Student: The target is a DUF4136 domain-containing protein from Granulicella, possibly just one domain of it.

Target sequence: MKQLRLFLLLSLALLPGALQAQQLPGKAPFPTPLVAGKKVFVSNAGADSGLFPHPFSGDTARAYNELYAALASDKTFSLTSSPAEADLVFEIQLMAPKGPAFGDNQGAKVKGAADPLPMFRLVVYDRPTHYILWTFTESVDVAYLQKTHDRNFDDGIAALVNDLKTVVTPAP

Starting minibinder: MTLAEFIRRAYRRKLRRVKTPEEARAFLERQMERGDFNSPSFRHFLEEVLGLSLEEFEEEFVEIVMSQ

Structure prediction before any mutation:
Amino acid sequence: MKQLRLFLLLSLALLPGALQAQQLPGKAPFPTPLVAGKKVFVSNAGADSGLFPHPFSGDTARAYNELYAALASDKTFSLTSSPAEADLVFEIQLMAPKGPAFGDNQGAKVKGAADPLPMFRLVVYDRPTHYILWTFTESVDVAYLQKTHDRNFDDGIAALVNDLKTVVTPAP
Amino acid sequence: MTLAEFIRRAYRRKLRRVKTPEEARAFLERQMERGDFNSPSFRHFLEEVLGLSLEEFEEEFVEIVMSQ
Repeated sequence: MKQLRLFLLLSLALLPGALQAQQLPGKAPFPTPLVAGKKVFVSNAGADSGLFPHPFSGDTARAYNELYAALASDKTFSLTSSPAEADLVFEIQLMAPKGPAFGDNQGAKVKGAADPLPMFRLVVYDRPTHYILWTFTESVDVAYLQKTHDRNFDDGIAALVNDLKTVVTPAP
Repeated sequence: MTLAEFIRRAYRRKLRRVKTPEEARAFLERQMERGDFNSPSFRHFLEEVLGLSLEEFEEEFVEIVMSQ
């Protein structure tokens, strides 16, 4: 009788905890990869040279130069010219449009959409461990006029910077 | 910030074109191929803190995206 009552009391005490344990996983605190005040090294992974000078003016360093200038003017991140001093690496790449994935040559579609537009890829690495923490991608719309292509390029870089800032958590 | 808040912020503009659960799954798969949600720290969070399999996380991602 005492063992049955103790079991029932333990079961009753667990009910509030069980209800709390059923909270949606999306409400759990997330250890975000981006914290303000970390030192950042910006790395140039290059650009597809076939995208210059058409549709975009400049050269394969343009994405790197524009991203660096935008981040340097923004107080959210502290840039360093020394990779060894960095906490994070922001690696920028401009990729040419892609067709369907290789390995399915009978017109079958790869799960997920192809990349029909030029695309920036910004990879955030943890510098000490070299593993990828997060990625950001921004497609660049194709237009008719050179000036419009170049504006869309600049808007893509600005969008990447906004993406970073939207998910940054304050420094402790 | 919560997991749901992070997902909605990180993908805010890209999720506007996602209208169905099938599109949400395809979007997640594409982002994971690019490196998202693949860090050892995320896998620890998923498995040890949330107690979820990858398949269960996929369903949670769909729920987060479709409820915005």

Tutor: All the structures and binding effects here are predicted by computation, not measured in a laboratory.

Student: What does Leu3His do to the binder?

Tutor: Predicted affinity decreases sharply. Leu3, in the binder's first helix, rests against the target's Gly26 and Phe30, and its backbone hydrogen-bonds to Gly26 and Ala28. With histidine, no binding arrangement is reliably predicted. A polar ring probably suits this nonpolar spot poorly.

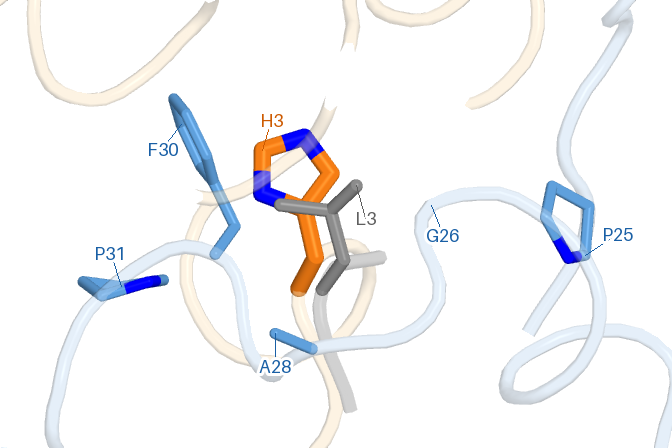
Leu3His near target Gly26, Ala28 and Phe30, with the old side chain gray, the new one orange and target residues blue. Here and below, any dashes link polar atoms that lie close in one sampled model; only those that persist from model to model count as bonds in the text.

Student: What about Thr2Ser, next door?

Tutor: It gives a large predicted loss. Thr2 hydrogen-bonds to the target's Gly26 backbone and leans on Lys27. Serine keeps the hydroxyl, yet the variant's placement becomes uncertain. The missing methyl group may help with packing or with holding the hydroxyl in position.

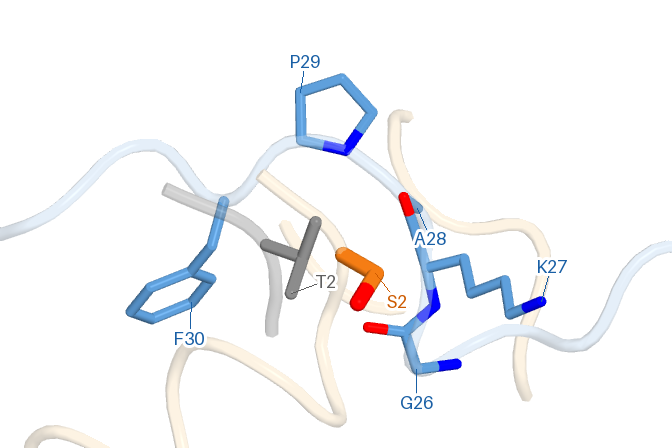
Thr2Ser, overlaid on the parent's pose, near target Gly26 and Lys27.

Student: And Leu3Ile?

Tutor: This is predicted to destabilize the complex greatly, leaving no dependable model of the interface. Isoleucine is as hydrophobic as leucine but branches closer to the backbone, so the fit against target Gly26 and Phe30 seems to depend on shape too.

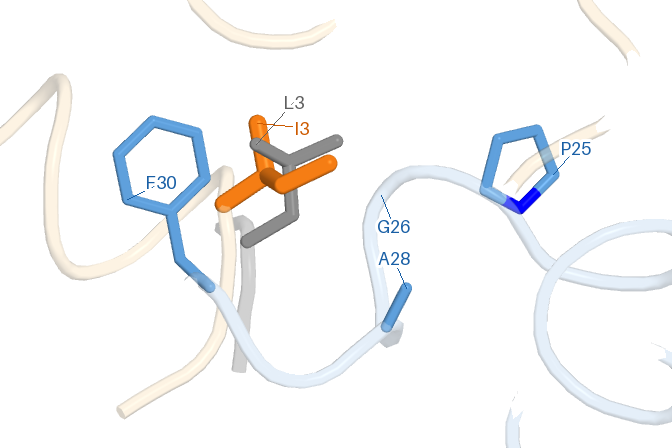
Leu3Ile near target Gly26, Ala28 and Phe30.

Student: How does Arg9Phe fare?

Tutor: Predicted affinity falls steeply. Arg9, also in the first helix, only grazes the target's Thr166 and Val167, yet the variant has no well-defined binding position. Those faint contacts don't explain so large an effect.

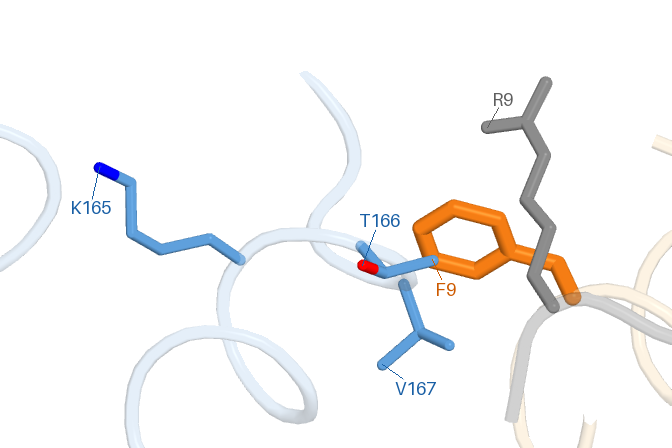
Arg9Phe, overlaid on the parent's pose, near target Thr166 and Val167.

Student: What happens with Asp36Asn?

Tutor: There is a large predicted loss. Asp36, in the loop after the binder's second helix, lies against target Trp134 and hydrogen-bonds to both the backbone and side chain of Thr135. With asparagine, the model cannot settle on a complex. The two residues are similar in size, so the carboxylate's charge or its ability to accept hydrogen bonds may matter.

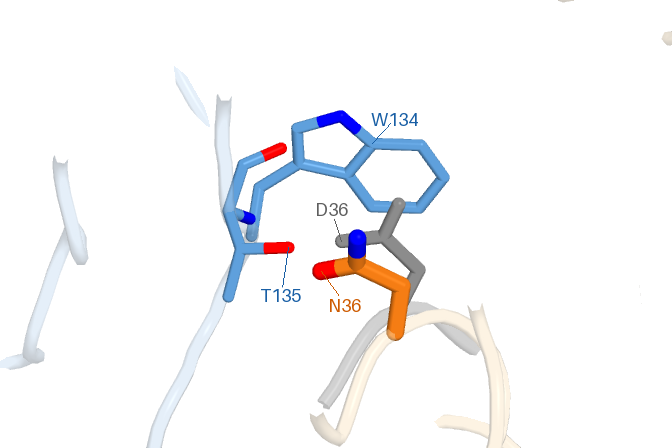
Asp36Asn, overlaid on the parent's pose, near target Trp134 and Thr135.

Student: What does Tyr11Phe do?

Tutor: It is predicted to destabilize the complex strongly. Tyr11 reaches from the first helix to the target's Trp134. Phenylalanine retains the ring, but the variant cannot be placed with confidence. That points to the hydroxyl, although the parent's contacts with the target show no role for it.

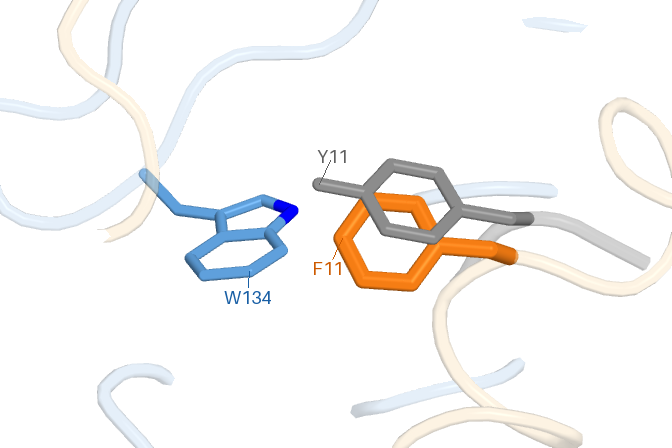
Tyr11Phe, overlaid on the parent's pose, near target Trp134.

Student: And Leu3Asp?

Tutor: Predicted affinity decreases greatly, and no trustworthy bound arrangement emerges. Aspartate would put a short, charged group where leucine covers the target's Phe30, probably giving up nonpolar contact while being costly to shield from water.

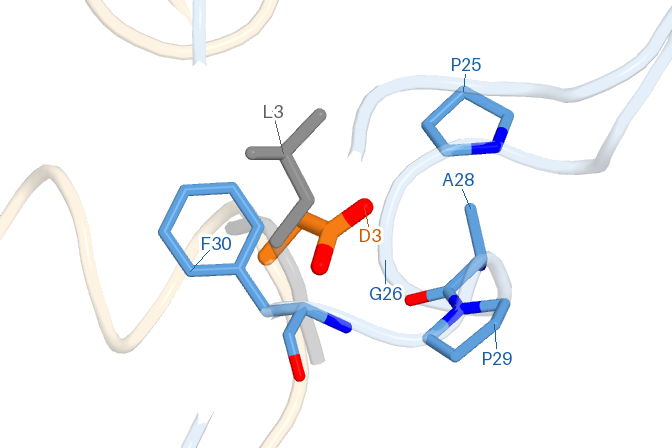
Leu3Asp near target Gly26, Ala28 and Phe30.

Student: What about the combination Ala4Asp/Arg9Glu/Pro40Leu/Leu52Lys?

Tutor: Together they bring a large predicted loss. In the parent sequence, Ala4 sits against target Gly26 with a backbone hydrogen bond, Pro40 meets Tyr131, Leu52 meets Pro25, and Arg9 is at the fringe. The variant's position is unresolved. Adding charges at the nonpolar contacts of Ala4 and Leu52 could be harmful, but no mutation can be singled out.

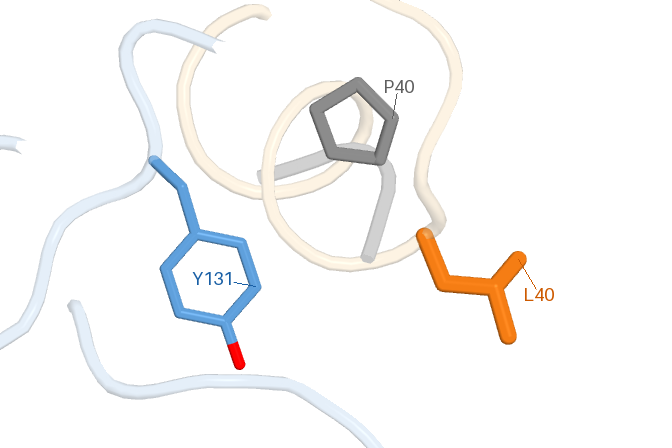
Pro40Leu, one of this variant's mutations, near target Tyr131.

Student: What is the effect of Phe6Asp?

Tutor: Predicted affinity drops sharply. Phe6, in the first helix, nestles among the target's Phe30, Thr32, Pro33, Trp134 and Val167. A small, charged side chain is unlikely to fill this largely hydrophobic patch, and the variant has no convincing bound model.

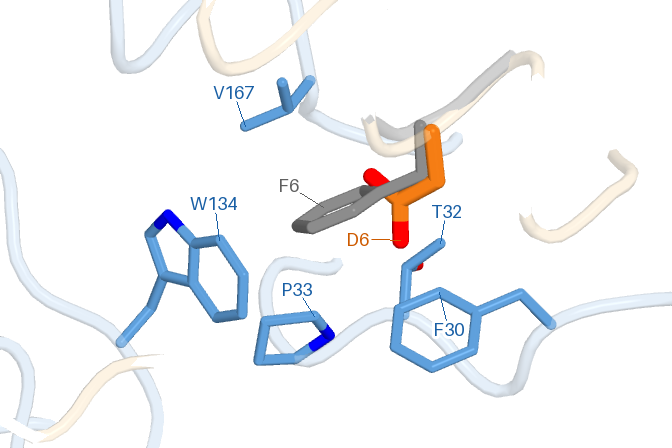
Phe6Asp, overlaid on the parent's pose, near target Phe30, Thr32, Pro33, Trp134 and Val167.

Student: How does His44Asp fare?

Tutor: It is predicted to stabilize the complex. His44, in the third helix, has no consistent contact with the target, whereas Asp44 hydrogen-bonds to Tyr131, plausibly because a carboxylate is a good acceptor for a tyrosine hydroxyl. Elsewhere, binder Tyr11 gains a hydrogen bond to target Trp134 and binder Lys14 a salt bridge to Glu138, while binder Asp36 loses its bond to the Thr135 side chain. This variant becomes the parent sequence.

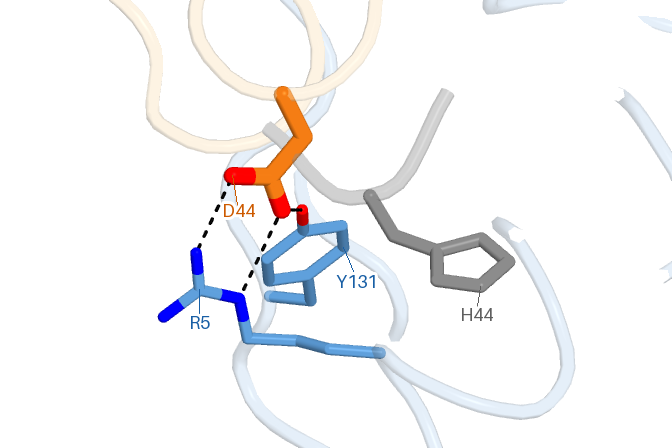
His44Asp near target Arg5 and Tyr131.

Student: What does Ser41Tyr do on that background?

Tutor: Predicted affinity increases greatly. Ser41, also in the third helix, touches target Tyr131 and hydrogen-bonds with the Tyr131 to Leu133 stretch. Tyr41 contacts Phe30, Pro33, Tyr131 and Leu133, hydrogen-bonds to the Pro31 backbone, and pairs its own backbone with that of Ile132. The large ring seems to bridge two segments of the target, covering nonpolar surface while finding a partner for its hydroxyl. Tyr41 joins Asp44 in the parent sequence.

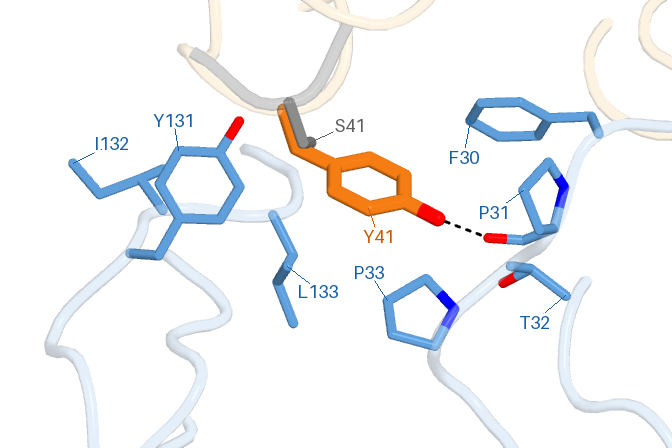
Ser41Tyr near target Phe30, Pro31, Pro33, Tyr131, Ile132 and Leu133.

Student: And Phe6Ala/Gly35Leu/Asp36Pro/Ile64Val?

Tutor: The set is predicted to destabilize the complex severely, with no reliable placement of the binder. Alanine removes the ring that meets target Phe30, Trp134 and Val167. Binder Gly35, Asp36 and Ile64 only brush the target in this parent, though leucine and proline could reshape the loop at 35 and 36. Losing Phe6 is a plausible cause, but it isn't isolated here.

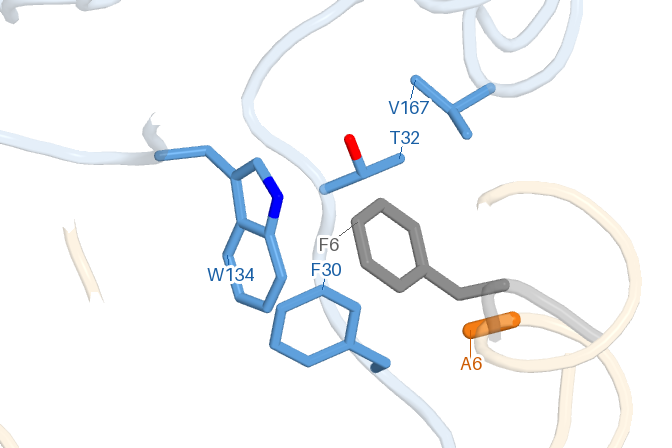
Phe6Ala, overlaid on the parent's pose, near target Phe30, Trp134 and Val167.

Student: What about Leu3Phe/Pro40Gln/Asp44Leu/Glu60Lys?

Tutor: That is a large predicted loss. Phe3 keeps the backbone hydrogen bonds and the contact with target Phe30, but no longer fits against Gly26. Gln40 still touches Tyr131, without proline's backbone bond to it or contact with Ile132. Leu44 cannot make aspartate's hydrogen bond to Tyr131, and Lys60 lacks glutamate's bond to the Gly26 backbone. Binder Phe42 also parts from Phe30. Any of these could contribute.

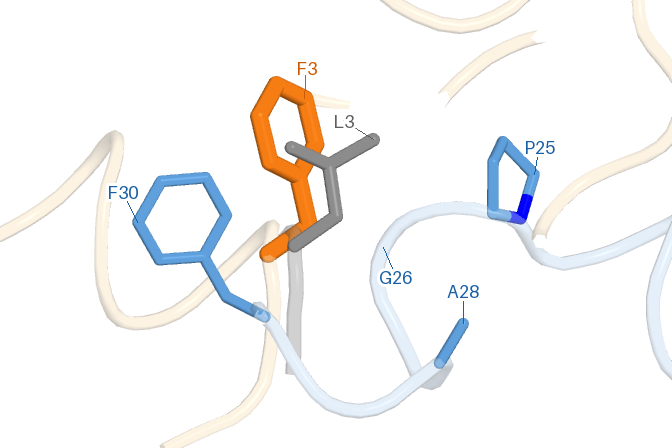
Leu3Phe, one of this variant's mutations, near target Gly26, Ala28 and Phe30.

Student: What happens with Ala10Leu?

Tutor: Predicted affinity decreases steeply. Ala10, in the first helix, scarcely reaches the target's Phe136, Asp163, Thr166 and Val167. Leucine makes firmer contact with Phe136 and Asp163, but the binder shifts: Thr2 and Leu3 lose their hydrogen bonds to Gly26, and Thr2 leaves Lys27. In this parent, the added bulk appears to come at the expense of the N-terminal contacts.

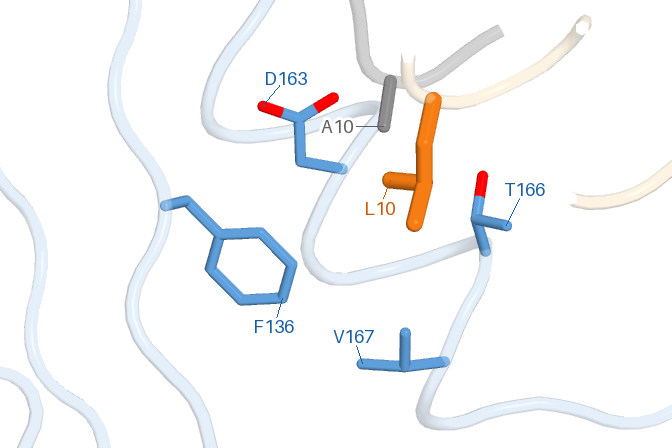
Ala10Leu, with the old binder overlaid on the new pose, near target Phe136, Asp163, Thr166 and Val167.

Student: And Arg34His?

Tutor: It is predicted to destabilize the complex greatly. Arg34, in the second helix, forms a salt bridge with target Asp115 and lies along Met119 and Thr137. Histidine, shorter and mostly uncharged, keeps none of these, probably for lack of reach and charge. The binder shifts, bringing its Asp36 against Thr135 and its Phe45 against Trp134, but its Thr2 and Leu3 lose their bonds to Gly26.

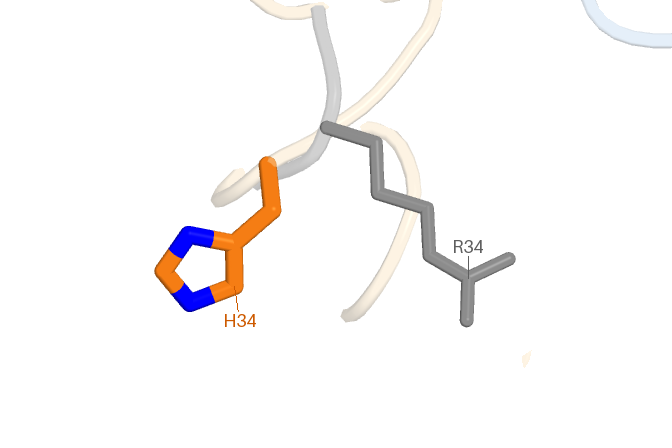
Arg34His, with the old binder overlaid on the new pose and no target residue close enough to draw.

Student: How does Ala10Leu/Asp36Glu/Pro40Ser/Phe45Tyr fare?

Tutor: Predicted affinity increases, and this becomes the parent sequence. Leu10 now settles against target Trp134, Phe136, Asp163, Thr166 and Val167. Where Asp36 made only glancing contact, the longer Glu36 touches Phe136 and hydrogen-bonds to the backbone and side chain of Thr137. Ser40 stays against Tyr131 and Ile132, trading proline's backbone bond with Tyr131 for hydrogen bonds to the Ile132 backbone. Tyr45 keeps the Phe30 contact, exchanges Pro31 for Pro29, and hydrogen-bonds to the Pro29 backbone. Binder Asp44 also nestles against Tyr131, while binder Tyr11 no longer rests on Trp134.

Student: How does that square with Ala10Leu alone?

Tutor: The accompanying mutations may let the binder accommodate leucine, since the N-terminal contacts largely survive here. The predicted gain belongs to the combination, and no single mutation can take the credit.

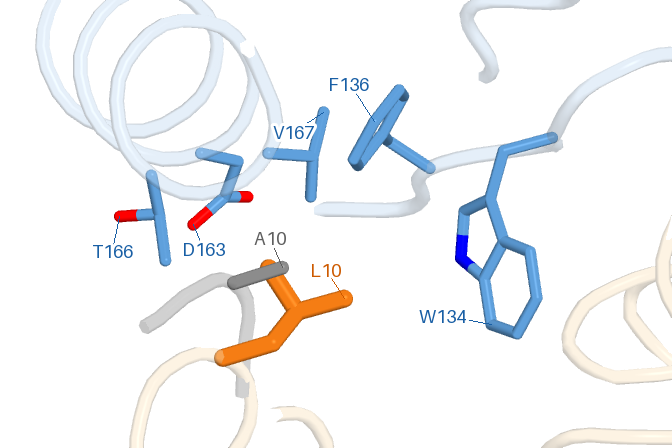
Ala10Leu, one of this variant's mutations, near target Trp134, Phe136, Asp163, Thr166 and Val167.

Student: What does Phe42Leu do?

Tutor: It gives a predicted loss. Phe42, in the third helix, touches both Phe30 and Trp134 of the target, while leucine reaches only Trp134. The aromatic ring is probably better sized to span the pair. Binder Ser39 and Tyr41 pick up contacts with Trp134 and Thr32 respectively, but binder Ser39 and Ser40 both loosen their hold on Ile132.

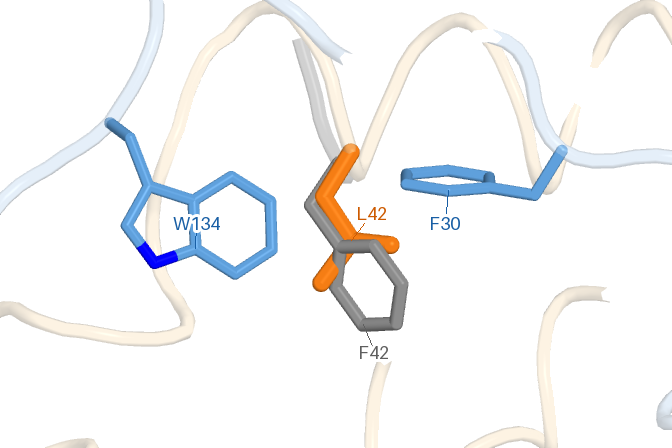
Phe42Leu near target Phe30 and Trp134.

Student: And Leu3Gln?

Tutor: Predicted affinity decreases. Gln3 keeps the backbone bond to target Ala28 and adds one to Gly26, which it still touches, but it loses leucine's contact with Phe30. Binder Ser39 gains contact with Trp134, and binder Leu10 slips from Thr166. Backbone bonding apparently cannot make up for a well-fitted nonpolar side chain here.

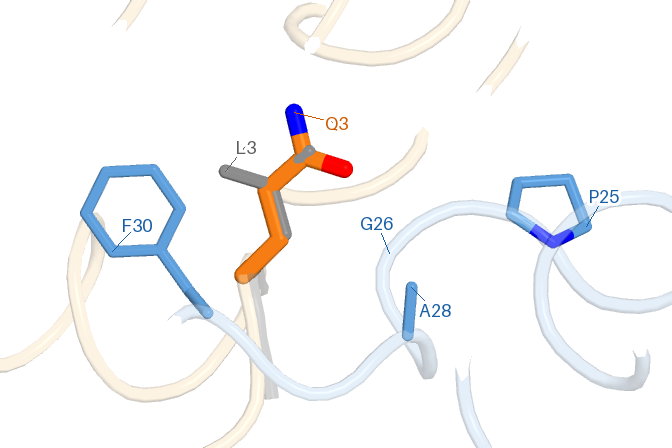
Leu3Gln near target Gly26, Ala28 and Phe30.

Student: Which design is best overall?

Tutor: The one carrying Ala10Leu/Asp36Glu/Pro40Ser/Ser41Tyr/His44Asp/Phe45Tyr. It shows a large predicted gain over the start, and its interface is modelled with confidence.

Final sequence: MTLAEFIRRLYRRKLRRVKTPEEARAFLERQMERGEFNSSYFRDYLEEVLGLSLEEFEEEFVEIVMSQ

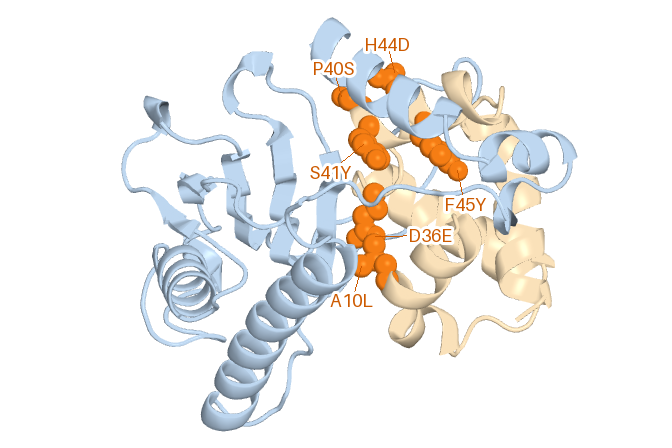
The final complex, with the target pale blue, the binder pale orange and the side chains that differ from the start as orange spheres.

Student: So what does this target want from a binder?

Tutor: The predictions favor covering the hydrophobic surface around the target's Phe30 and Trp134 with well-fitted side chains: leucine at binder position 3, phenylalanine at 6 and 42, and tyrosine at 41, which also hydrogen-bonds to the target's backbone.

Around that core, they favor binder Thr2 beside target Gly26, the long, positive Arg34 opposite Asp115, and Asp44 as an acceptor for Tyr131. Binder Arg13 and Lys14 supply positive charge to Glu138, though neither is varied. Leu10, Glu36, Ser40 and Tyr45 are supported only as a group, with the last three adding hydrogen bonds to the target's backbone.

The predictions disfavor polar or charged residues at binder positions 3 and 6, a smaller side chain at 42, histidine at 34, phenylalanine at 9, and leucine at 10 without its accompanying mutations. They also call for caution with seemingly mild swaps, since Thr2Ser, Leu3Ile, Tyr11Phe and Asp36Asn each bring a large predicted loss.